The target is an Hpt domain-containing protein from Bacteroidota, and the binder is a 64-residue minibinder.

Target sequence: MHPTMNSINLDYLKLMADGDQEMELTMLEMLLTELPEEFDKMKSLHTAQDWNQLSRVSHKMKSTLAFIGNDELTRANLTIEQLTKKETPPDQDEIKTIGEMMEQFGQLLPGVLSELQKVAAEY

Starting binder sequence: EEVSFSEAFGAEDSEEFMAIVKEFRRLFREVLEEARENPTSKKELFKKLLQIIEEFEDKVDALR

Structure prediction before any mutation:
Amino acid sequence: MHPTMNSINLDYLKLMADGDQEMELTMLEMLLTELPEEFDKMKSLHTAQDWNQLSRVSHKMKSTLAFIGNDELTRANLTIEQLTKKETPPDQDEIKTIGEMMEQFGQLLPGVLSELQKVAAEY
Amino acid sequence: EEVSFSEAFGAEDSEEFMAIVKEFRRLFREVLEEARENPTSKKELFKKLLQIIEEFEDKVDALR
Repeated sequence: MHPTMNSINLDYLKLMADGDQEMELTMLEMLLTELPEEFDKMKSLHTAQDWNQLSRVSHKMKSTLAFIGNDELTRANLTIEQLTKKETPPDQDEIKTIGEMMEQFGQLLPGVLSELQKVAAEY
Repeated sequence: EEVSFSEAFGAEDSEEFMAIVKEFRRLFREVLEEARENPTSKKELFKKLLQIIEEFEDKVDALR
């Protein structure tokens, strides 16, 4: 079985840059630098059970993930945001789901970063 | 075959969306030019660019 689940789609990034290759490369470099740091922040907040701050970081991550175009990362992050932005803290089933989405994100992230790096190297 | 910009984004208000996109490109390029003239750390540059991206996505979300 061949995994196709870690595919990136840079059509959005390329449309936004309108053929400006300096902008494309800068966006890629920014994603490569910031995405791991933002995920590290999410992991710390998850461990601390700081759902309000996790929700805030997850909301900011939405913007970053739109430029990467990986559906599984995007869905995992959306679920985390939805479960943490409510007025009441997540219940035990919701906490379990948040943990599963954090794990899924962490499992996919290295492959996504590798693909972004390969694209950036072509500049 | 070309994929039009409006088709890529659902196409409900191409003119308003394009105005937001043009403003995003202008701001992004402005920050890059400022960094060339007055070098700053990569961290500080990326923080400014991320803010531009977040503001862009907020404006796009307001159209949806």

No laboratory binding data support anything that follows: the structures and the rankings alike were computed, so every statement about better or worse binding is a prediction.

## Design 1

The first design carried F5I + R29G + L32E + R36H, and it ranked far worse than the incumbent, which at this point was the starting binder. In the incumbent, the binder's Phe5 on helix 1 lay against the target's Leu15 and Met16. On helix 2, Arg29 paired with Asp20 and touched Met23, Leu32 covered Thr26, and Arg36 paired with Glu22. The variant had no reliably predicted pose, so its new contacts are unknown. Losing positive charge opposite two target acids probably hurt, but four substitutions came together and none can be singled out.

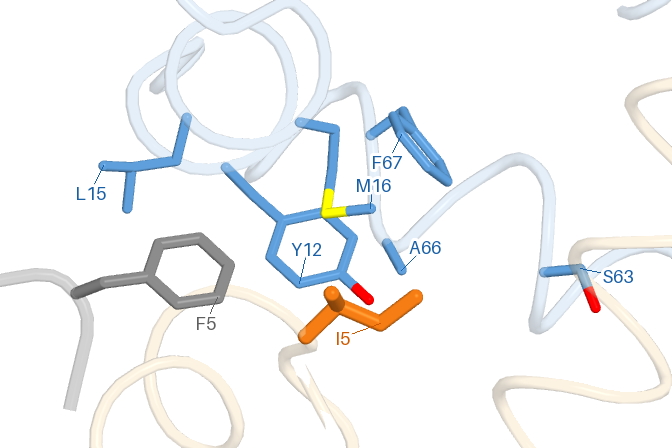
F5I, with the old side chain in gray, the new one in orange and the target's Tyr12, Leu15, Met16, Ser63, Ala66 and Phe67 in blue, the variant laid onto the earlier design's pose. Here and below, any dashes link polar atoms that lie close in one sampled model; some don't hold up in repeat predictions, and the text doesn't count them.

## Design 2

Next came F28V + R36Y + D58S, again on the starting binder. This design ranked far lower than the incumbent. Phe28, on the binder's helix 2, had been resting against the target's Met23, Thr26 and Met27. Arg36 had its salt bridge to Glu22, while Asp58 on helix 3 only grazed His59. The prediction gave no dependable placement for the variant. Valine is smaller than phenylalanine and would be expected to cover less of that greasy patch, though the share of each substitution stays unresolved.

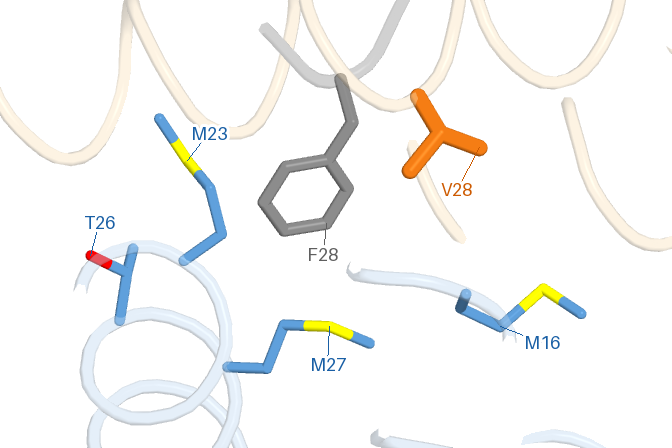
F28V, with the target's Met16, Met23, Thr26 and Met27.

## Design 3

Design 3 made one substitution, F46Y, and ranked better than the incumbent. It became the new incumbent, so Tyr46 was carried forward. Position 46 sits on the binder's helix 3. Both the old phenylalanine and the new tyrosine touched the target's Glu29, Met30, Thr33 and Glu34, so the contact list does not explain the gain. Tyrosine keeps the aromatic ring and adds a polar hydroxyl, which may suit a surface that mixes a methionine with two acids.

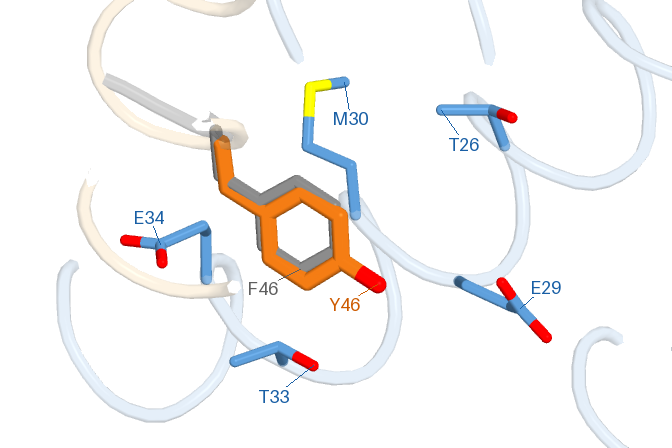
F46Y, with the target's Thr26, Glu29, Met30, Thr33 and Glu34.

## Design 4

On that background came F5Q + S6I + Q51D, and the ranking rose again. All three substitutions joined the incumbent. On helix 1, Phe5 had been touching the target's Tyr12; Gln5 held no steady contact, and neither did residue 6 before or after. On helix 3, residue 51 went from no steady contact to a salt bridge with Lys60. Elsewhere, the binder's Leu49 reached Met30, and Glu57 reached Tyr12 and Phe67. The new opposite-charge pair is a plausible contributor, but the three substitutions were never separated.

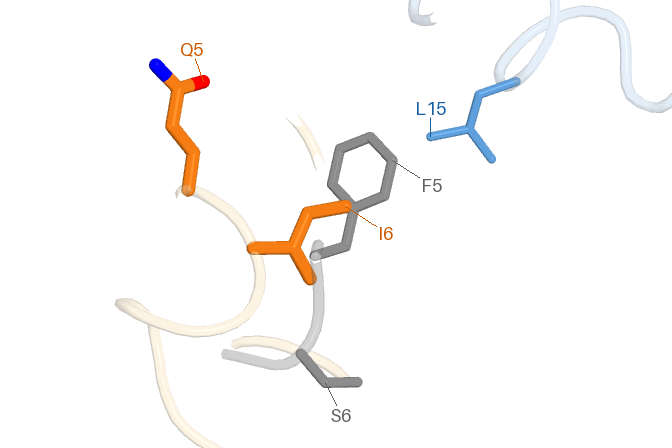
F5Q and S6I near the target's Leu15, with the old binder laid onto the new pose.

## Design 5

Here the only substitution was R25F, and the design ranked far worse than the incumbent. Arg25 sits on the binder's helix 2 and had been doing several jobs at once. Its side chain hydrogen-bonded to the backbone of the target's Leu15 and Met16, formed a salt bridge with Asp18, and lay against Met16 and Asp18. With phenylalanine there, the model found no trustworthy pose. Phenylalanine has neither the charge nor the hydrogen-bonding groups, which likely accounts for the drop.

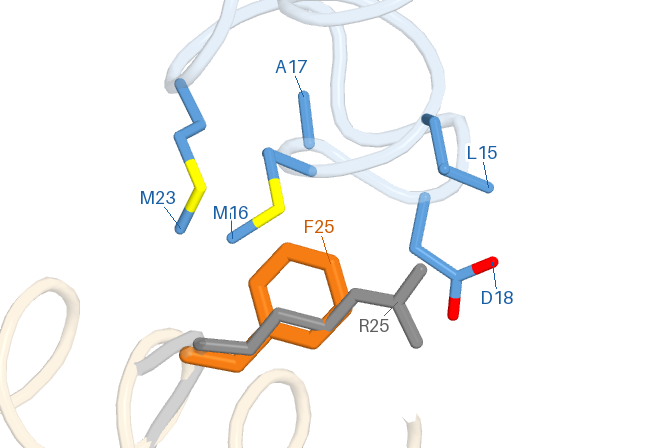
R25F, with the target's Leu15, Met16, Ala17, Asp18 and Met23.

## Design 6

This design combined E2I + I53V + E54K + E33A. It ranked higher than the incumbent, and all four were carried forward. On helix 1, Ile2 gained contact with the target's Asp11 and Tyr12, where Glu2 had none. On helix 3, Val53 kept Met30, Ser63 and Phe67 and added Thr64. Lys54 still touched Lys60 and now paired with Glu38, although it also sat near the like-charged Lys41. Ala33, on helix 2, touched nothing, just as Glu33 had.

There were shifts elsewhere too. Tyr46 picked up a hydrogen bond to Glu29, while Glu57 lost one to Tyr12. Swapping a negative charge for a positive one beside Glu38 may have helped, but the gain belongs to the group.

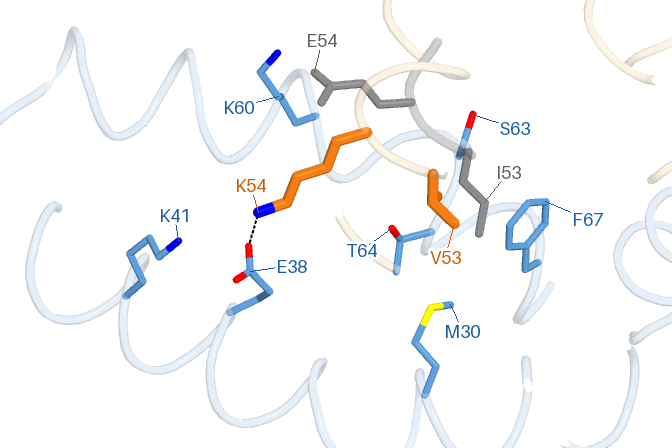
I53V and E54K, with the target's Met30, Glu38, Lys41, Lys60, Ser63, Thr64 and Phe67.

## Design 7

R25F came back by itself, now on the improved background, and once more the design ranked far lower than the incumbent. Arg25 had held the same contacts as before: the backbone of the target's Leu15 and Met16, plus the salt bridge with Asp18. Again no confident placement emerged for the phenylalanine version. The changes gathered on helices 1 and 3 evidently did not make up for an uncharged side chain at this spot.

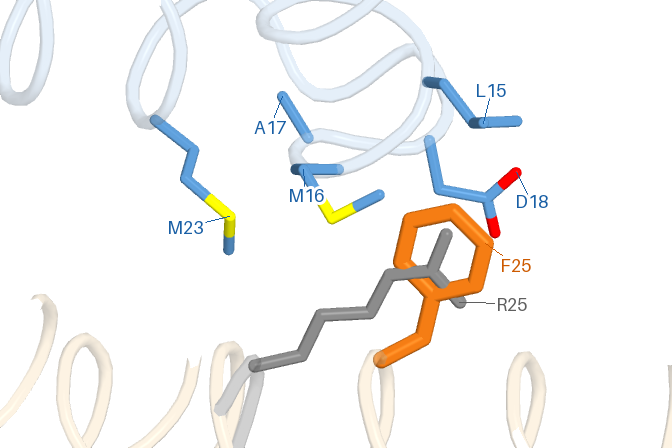
R25F on the newer background, with the target's Leu15, Met16, Ala17, Asp18 and Met23.

## Design 8

Then R25F appeared in company, as A8K + R25F + L49G. The result ranked far worse than the incumbent. Ala8, on helix 1, had no steady target contact to lose. Leu49, on helix 3, had covered the target's Met30, and glycine has no side chain to do that. The pose could not be trusted. Since R25F by itself had already ranked far worse, it is enough to account for the fall, and the other two remain unjudged.

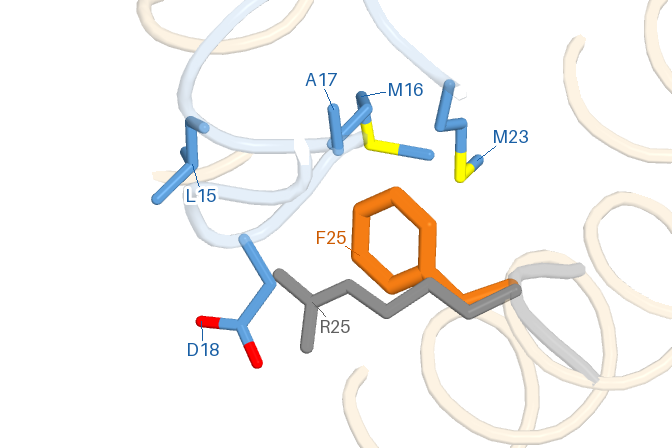
R25F, with the target's Leu15, Met16, Ala17, Asp18 and Met23, the variant laid onto the earlier design's pose.

## Design 9

Q5K + F24L + R25P + R29M made up this design, and it ranked far below the incumbent. Gln5 had made only marginal contact with the target's Tyr12 and Ala66. Phe24, on helix 2, had touched Met16, Met23, Met27 and Phe67. Arg29 had paired with Asp20, bonded to Ala17's backbone and covered Met23. No firm pose came out for the variant. Both arginines facing the target's aspartates were now uncharged, a likely part of the problem, though not one these data isolate.

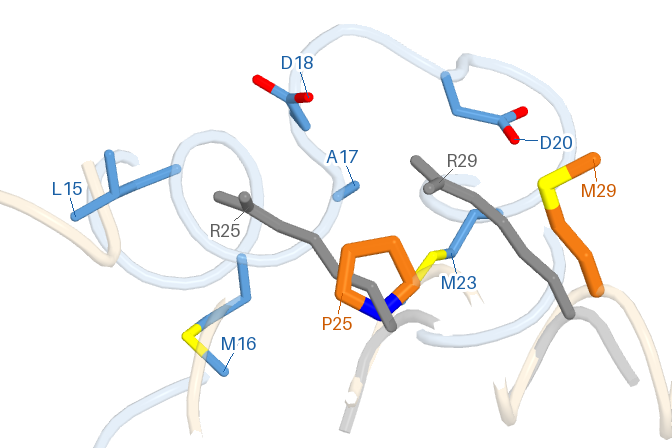
R25P and R29M, with the target's Leu15, Met16, Ala17, Asp18, Asp20 and Met23, the variant laid onto the earlier design's pose.

## Design 10

All four substitutions here were on helix 3: Y46W + L49Y + L50K + D58H. The design ranked far worse than the incumbent, and this time there was a pose to examine. Trp46 kept the target's Glu29 and Met30 but lost Thr33, Glu34 and the hydrogen bond to Glu29. Tyr49 held Met30 and added Thr26. Lys50 gained a salt bridge with Glu34 yet gave up Met30 and Glu38, and His58 lost Asp58's salt bridge with Lys60.

The unchanged Lys43 also lost its salt bridges to Glu34 and Glu37. The new charge pair at position 50 probably did not repay the losses around it, but blame cannot be divided among the four.

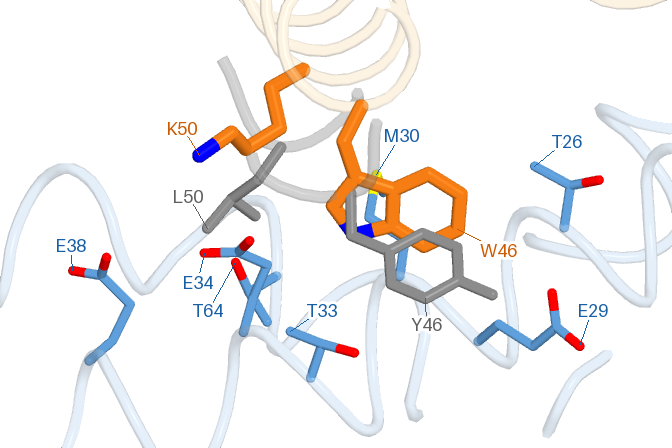
Y46W and L50K, with the target's Thr26, Glu29, Met30, Thr33, Glu34, Glu38 and Thr64.

## Design 11

With L32R + K43P + K54R, the design ranked far lower than the incumbent. Arg32, on helix 2, kept Thr26 and gained a salt bridge with the target's Glu22. On helix 3, Pro43 lost the salt bridges to Glu34 and Glu37. Arg54 still touched Lys60 but no longer paired with Glu38, even though its charge was unchanged. Arg29, itself untouched, lost contact with Met23 and the backbone of Ala17. Proline cannot replace lysine's charge, one probable cost within an unseparated trio.

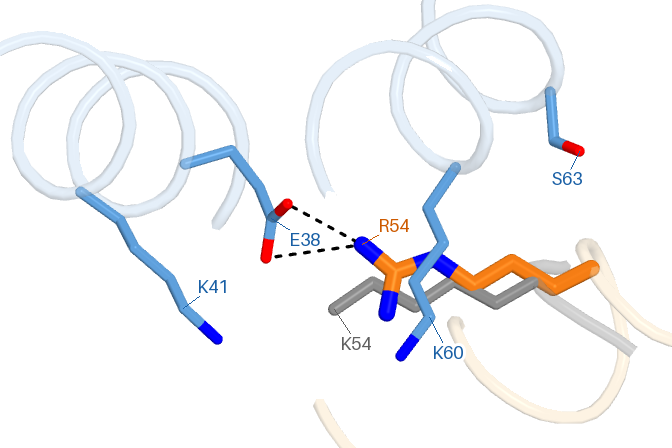
K54R, with the target's Glu38, Lys41, Lys60 and Ser63.

## Design 12

The next set was S4D + R25F + R36K, and it ranked far worse than the incumbent. Ser4, on helix 1, had made no steady contact. Arg36, on helix 2, had paired with the target's Glu22, and lysine would keep the positive charge needed for that. Even so, no reliable pose was found. R25F, already far worse alone, could explain the result, so this design says little about lysine at position 36.

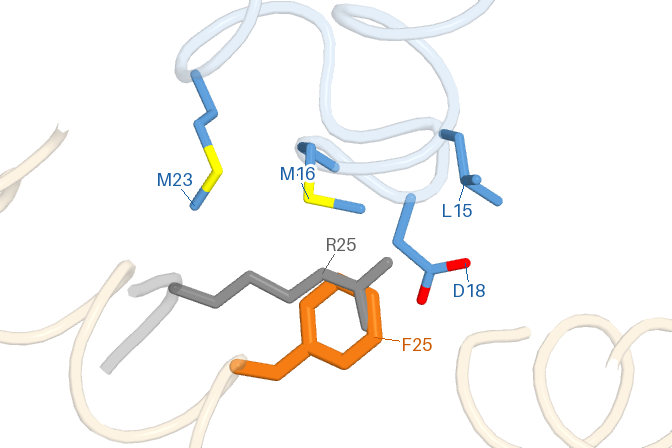
R25F, with the target's Leu15, Met16, Asp18 and Met23.

## Design 13

R25F + R29K + L32I was a cluster along the binder's helix 2. It ranked far below the incumbent, again without a dependable pose. The incumbent's Arg29 had bonded to the backbone of the target's Ala17 and paired with Asp20, while Leu32 had covered Thr26. Lysine keeps the charge and isoleucine keeps the greasiness, so R25F is the likeliest source of the fall. The other two cannot be judged from this design.

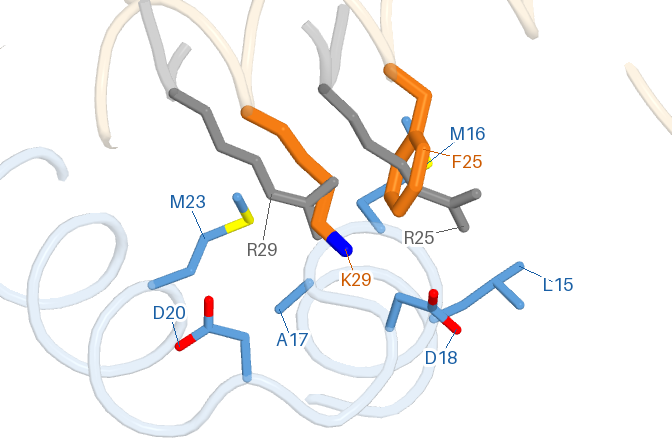
R25F and R29K, with the target's Leu15, Met16, Ala17, Asp18, Asp20 and Met23.

## Design 14

This design gathered I2L + Q5N + L32Y + L50V, and it ranked worse than the incumbent, a plain drop rather than a collapse. Leu2 kept the target's Tyr12 but traded Asp11 for Leu15. Asn5 kept only a faint touch on Tyr12. Tyr32 held Thr26 and added Glu22. On helix 3, Val50 kept Met30 and Glu34 but let go of Glu38. Valine's shorter side chain may explain that lost contact, but not with any certainty the whole drop.

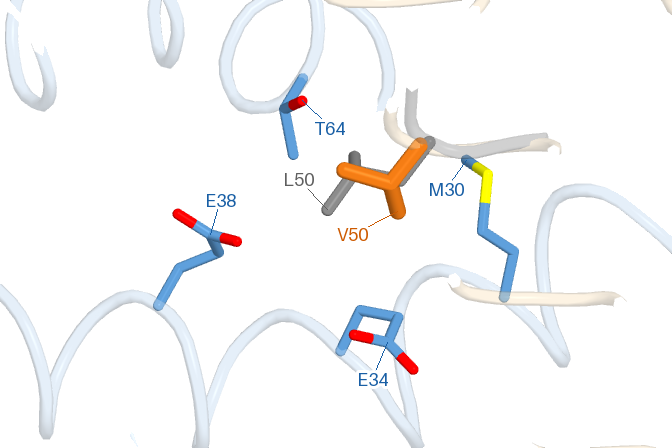
L50V, with the target's Met30, Glu34, Glu38 and Thr64.

## Design 15

Now R29K stood alone, and the design ranked level with the incumbent, which was kept. Lys29, on helix 2, held the salt bridge with the target's Asp20 and the contact with Met23, but lost the hydrogen bond to Ala17's backbone. Elsewhere, Glu57 gained contacts with Lys60 and Ser63. The preserved positive charge is the simplest reading of why so little changed.

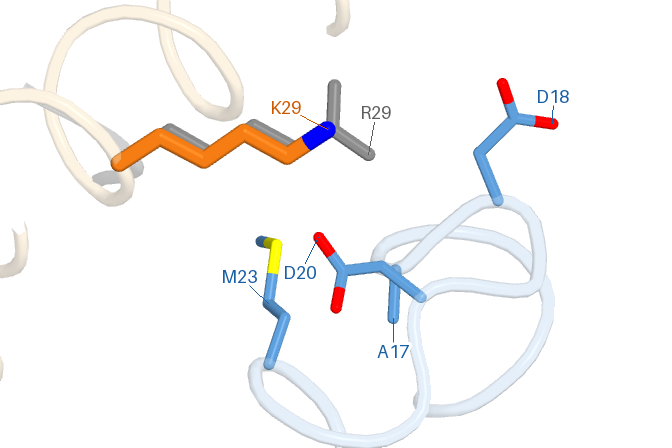
R29K, with the target's Ala17, Asp18, Asp20 and Met23.

## Design 16

V3L was the sole substitution here, and it left the ranking essentially unchanged, so the incumbent stayed. Position 3 sits on the binder's helix 1. Neither valine nor the slightly larger leucine made steady contact with the target, and both are greasy. With nothing at the interface gained or lost, a flat result is unsurprising.

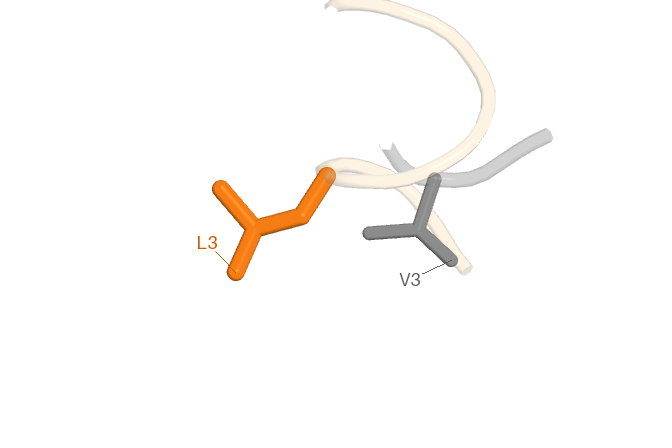
V3L, with no target residue close enough to be drawn.

## Design 17

I6V + R25V + R29Y + K47Y followed, and the design ranked far worse than the incumbent. Ile6 had only brushed the target's Leu15, and Lys47 had been similarly marginal beside Glu34 and Glu37. The two arginines had carried much more, pairing with Asp18 and Asp20. No confident pose was available for the variant. Losing both of those charges probably mattered, although the four substitutions were not tested apart.

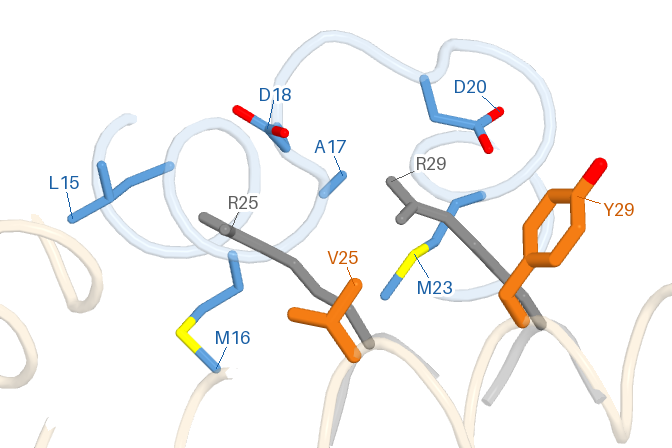
R29Y and R25V, with the target's Leu15, Met16, Ala17, Asp18, Asp20 and Met23, the variant laid onto the earlier design's pose.

## Design 18

I6A + V21L + R36G + E57R also ranked far lower than the incumbent, and the binder settled in a different pose. Leu21, on helix 2, kept the target's Met16 and added Tyr12 and Leu15. Gly36 lost the salt bridge with Glu22. On helix 3, Glu57 had touched Lys62 and hydrogen-bonded to Ser63; Arg57 touched Ala66 instead. Placing a positive charge near the target's lysines may have been unfavorable, but the shifted pose blurs any residue-by-residue account.

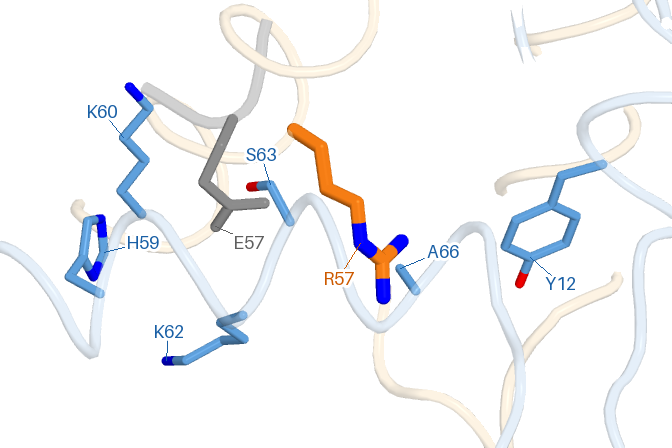
E57R, with the target's Tyr12, His59, Lys60, Lys62, Ser63 and Ala66.

## Design 19

R25Y + R29N + L50I ranked far worse than the incumbent, with no pose firm enough to interpret. Tyrosine can hydrogen-bond but lacks the positive charge Arg25 had offered the target's Asp18. Asparagine likewise lacked the charge that had faced Asp20. Leu50, on helix 3, had touched Met30, Glu34 and Glu38, and isoleucine's effect there cannot be read. The missing charges are the likelier trouble, again only as an inference.

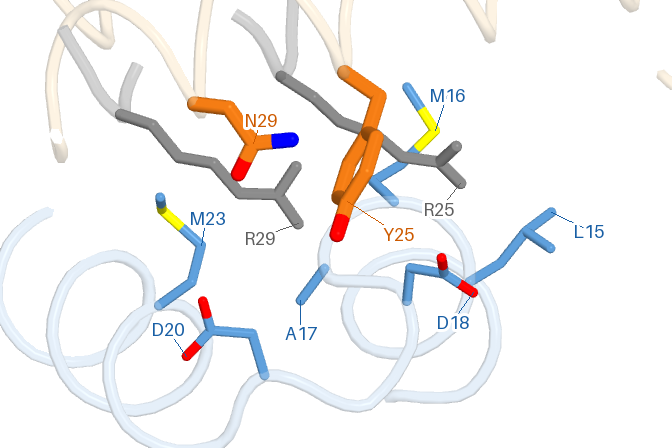
R25Y and R29N, with the target's Leu15, Met16, Ala17, Asp18, Asp20 and Met23.

## The best binder

The overall best was the incumbent set by design 6, predicted to rank far better than the starting binder. It carried E2I, F5Q, S6I, E33A, F46Y, Q51D, I53V and E54K.

Final binder sequence: EIVSQIEAFGAEDSEEFMAIVKEFRRLFREVLAEARENPTSKKELYKKLLDIVKEFEDKVDALR

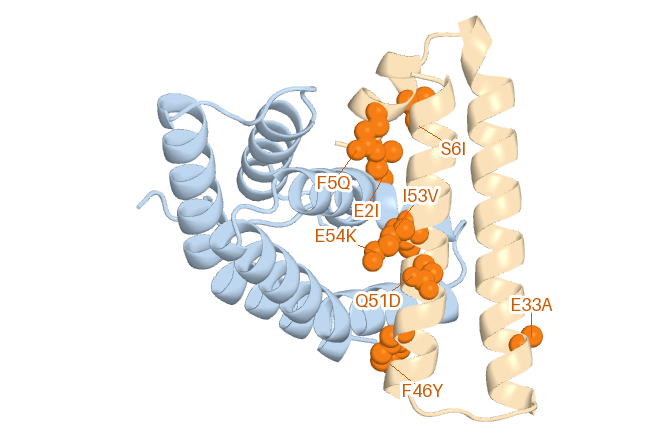
The whole final complex, with the target in pale blue, the binder in pale orange and the side chains that differ from the start as orange spheres.

## What this target wants from a binder

The predictions favor, above all, an arginine at position 25 of the binder, facing the target's Asp18 and the backbone of Leu15 and Met16. Phenylalanine alone ranked far worse on two backgrounds, and every combination lacking that arginine did too. Position 29 favors a positive charge near Asp20; lysine alone did about as well as arginine. Arg36 offers a similar match to Glu22, but its replacements were tested only in groups.

Between those charges, the modelled interface uses greasy side chains: Val21, Phe24, Phe28 and Leu32 on helix 2, with Leu49, Leu50 and Val53 on helix 3, around the target's Met16, Met23, Met27, Met30 and Phe67. Keeping them is the cautious choice, since none was tested alone.

At position 46, tyrosine is favored over phenylalanine; tryptophan appeared only in a group that ranked far worse. Nearby, Lys43 and Lys54 suit the target's Glu34, Glu37 and Glu38, while Glu57 and Asp58 suit its lysine-bearing stretch. Helix 1 seems more forgiving: Val3 tolerated leucine, and Gln5 and Ile2 arrived within groups that ranked better.

What to avoid, then, is an uncharged residue at position 25 first of all, and, more tentatively, loss of positive charge facing the target's acids or of greasy cover over its methionines.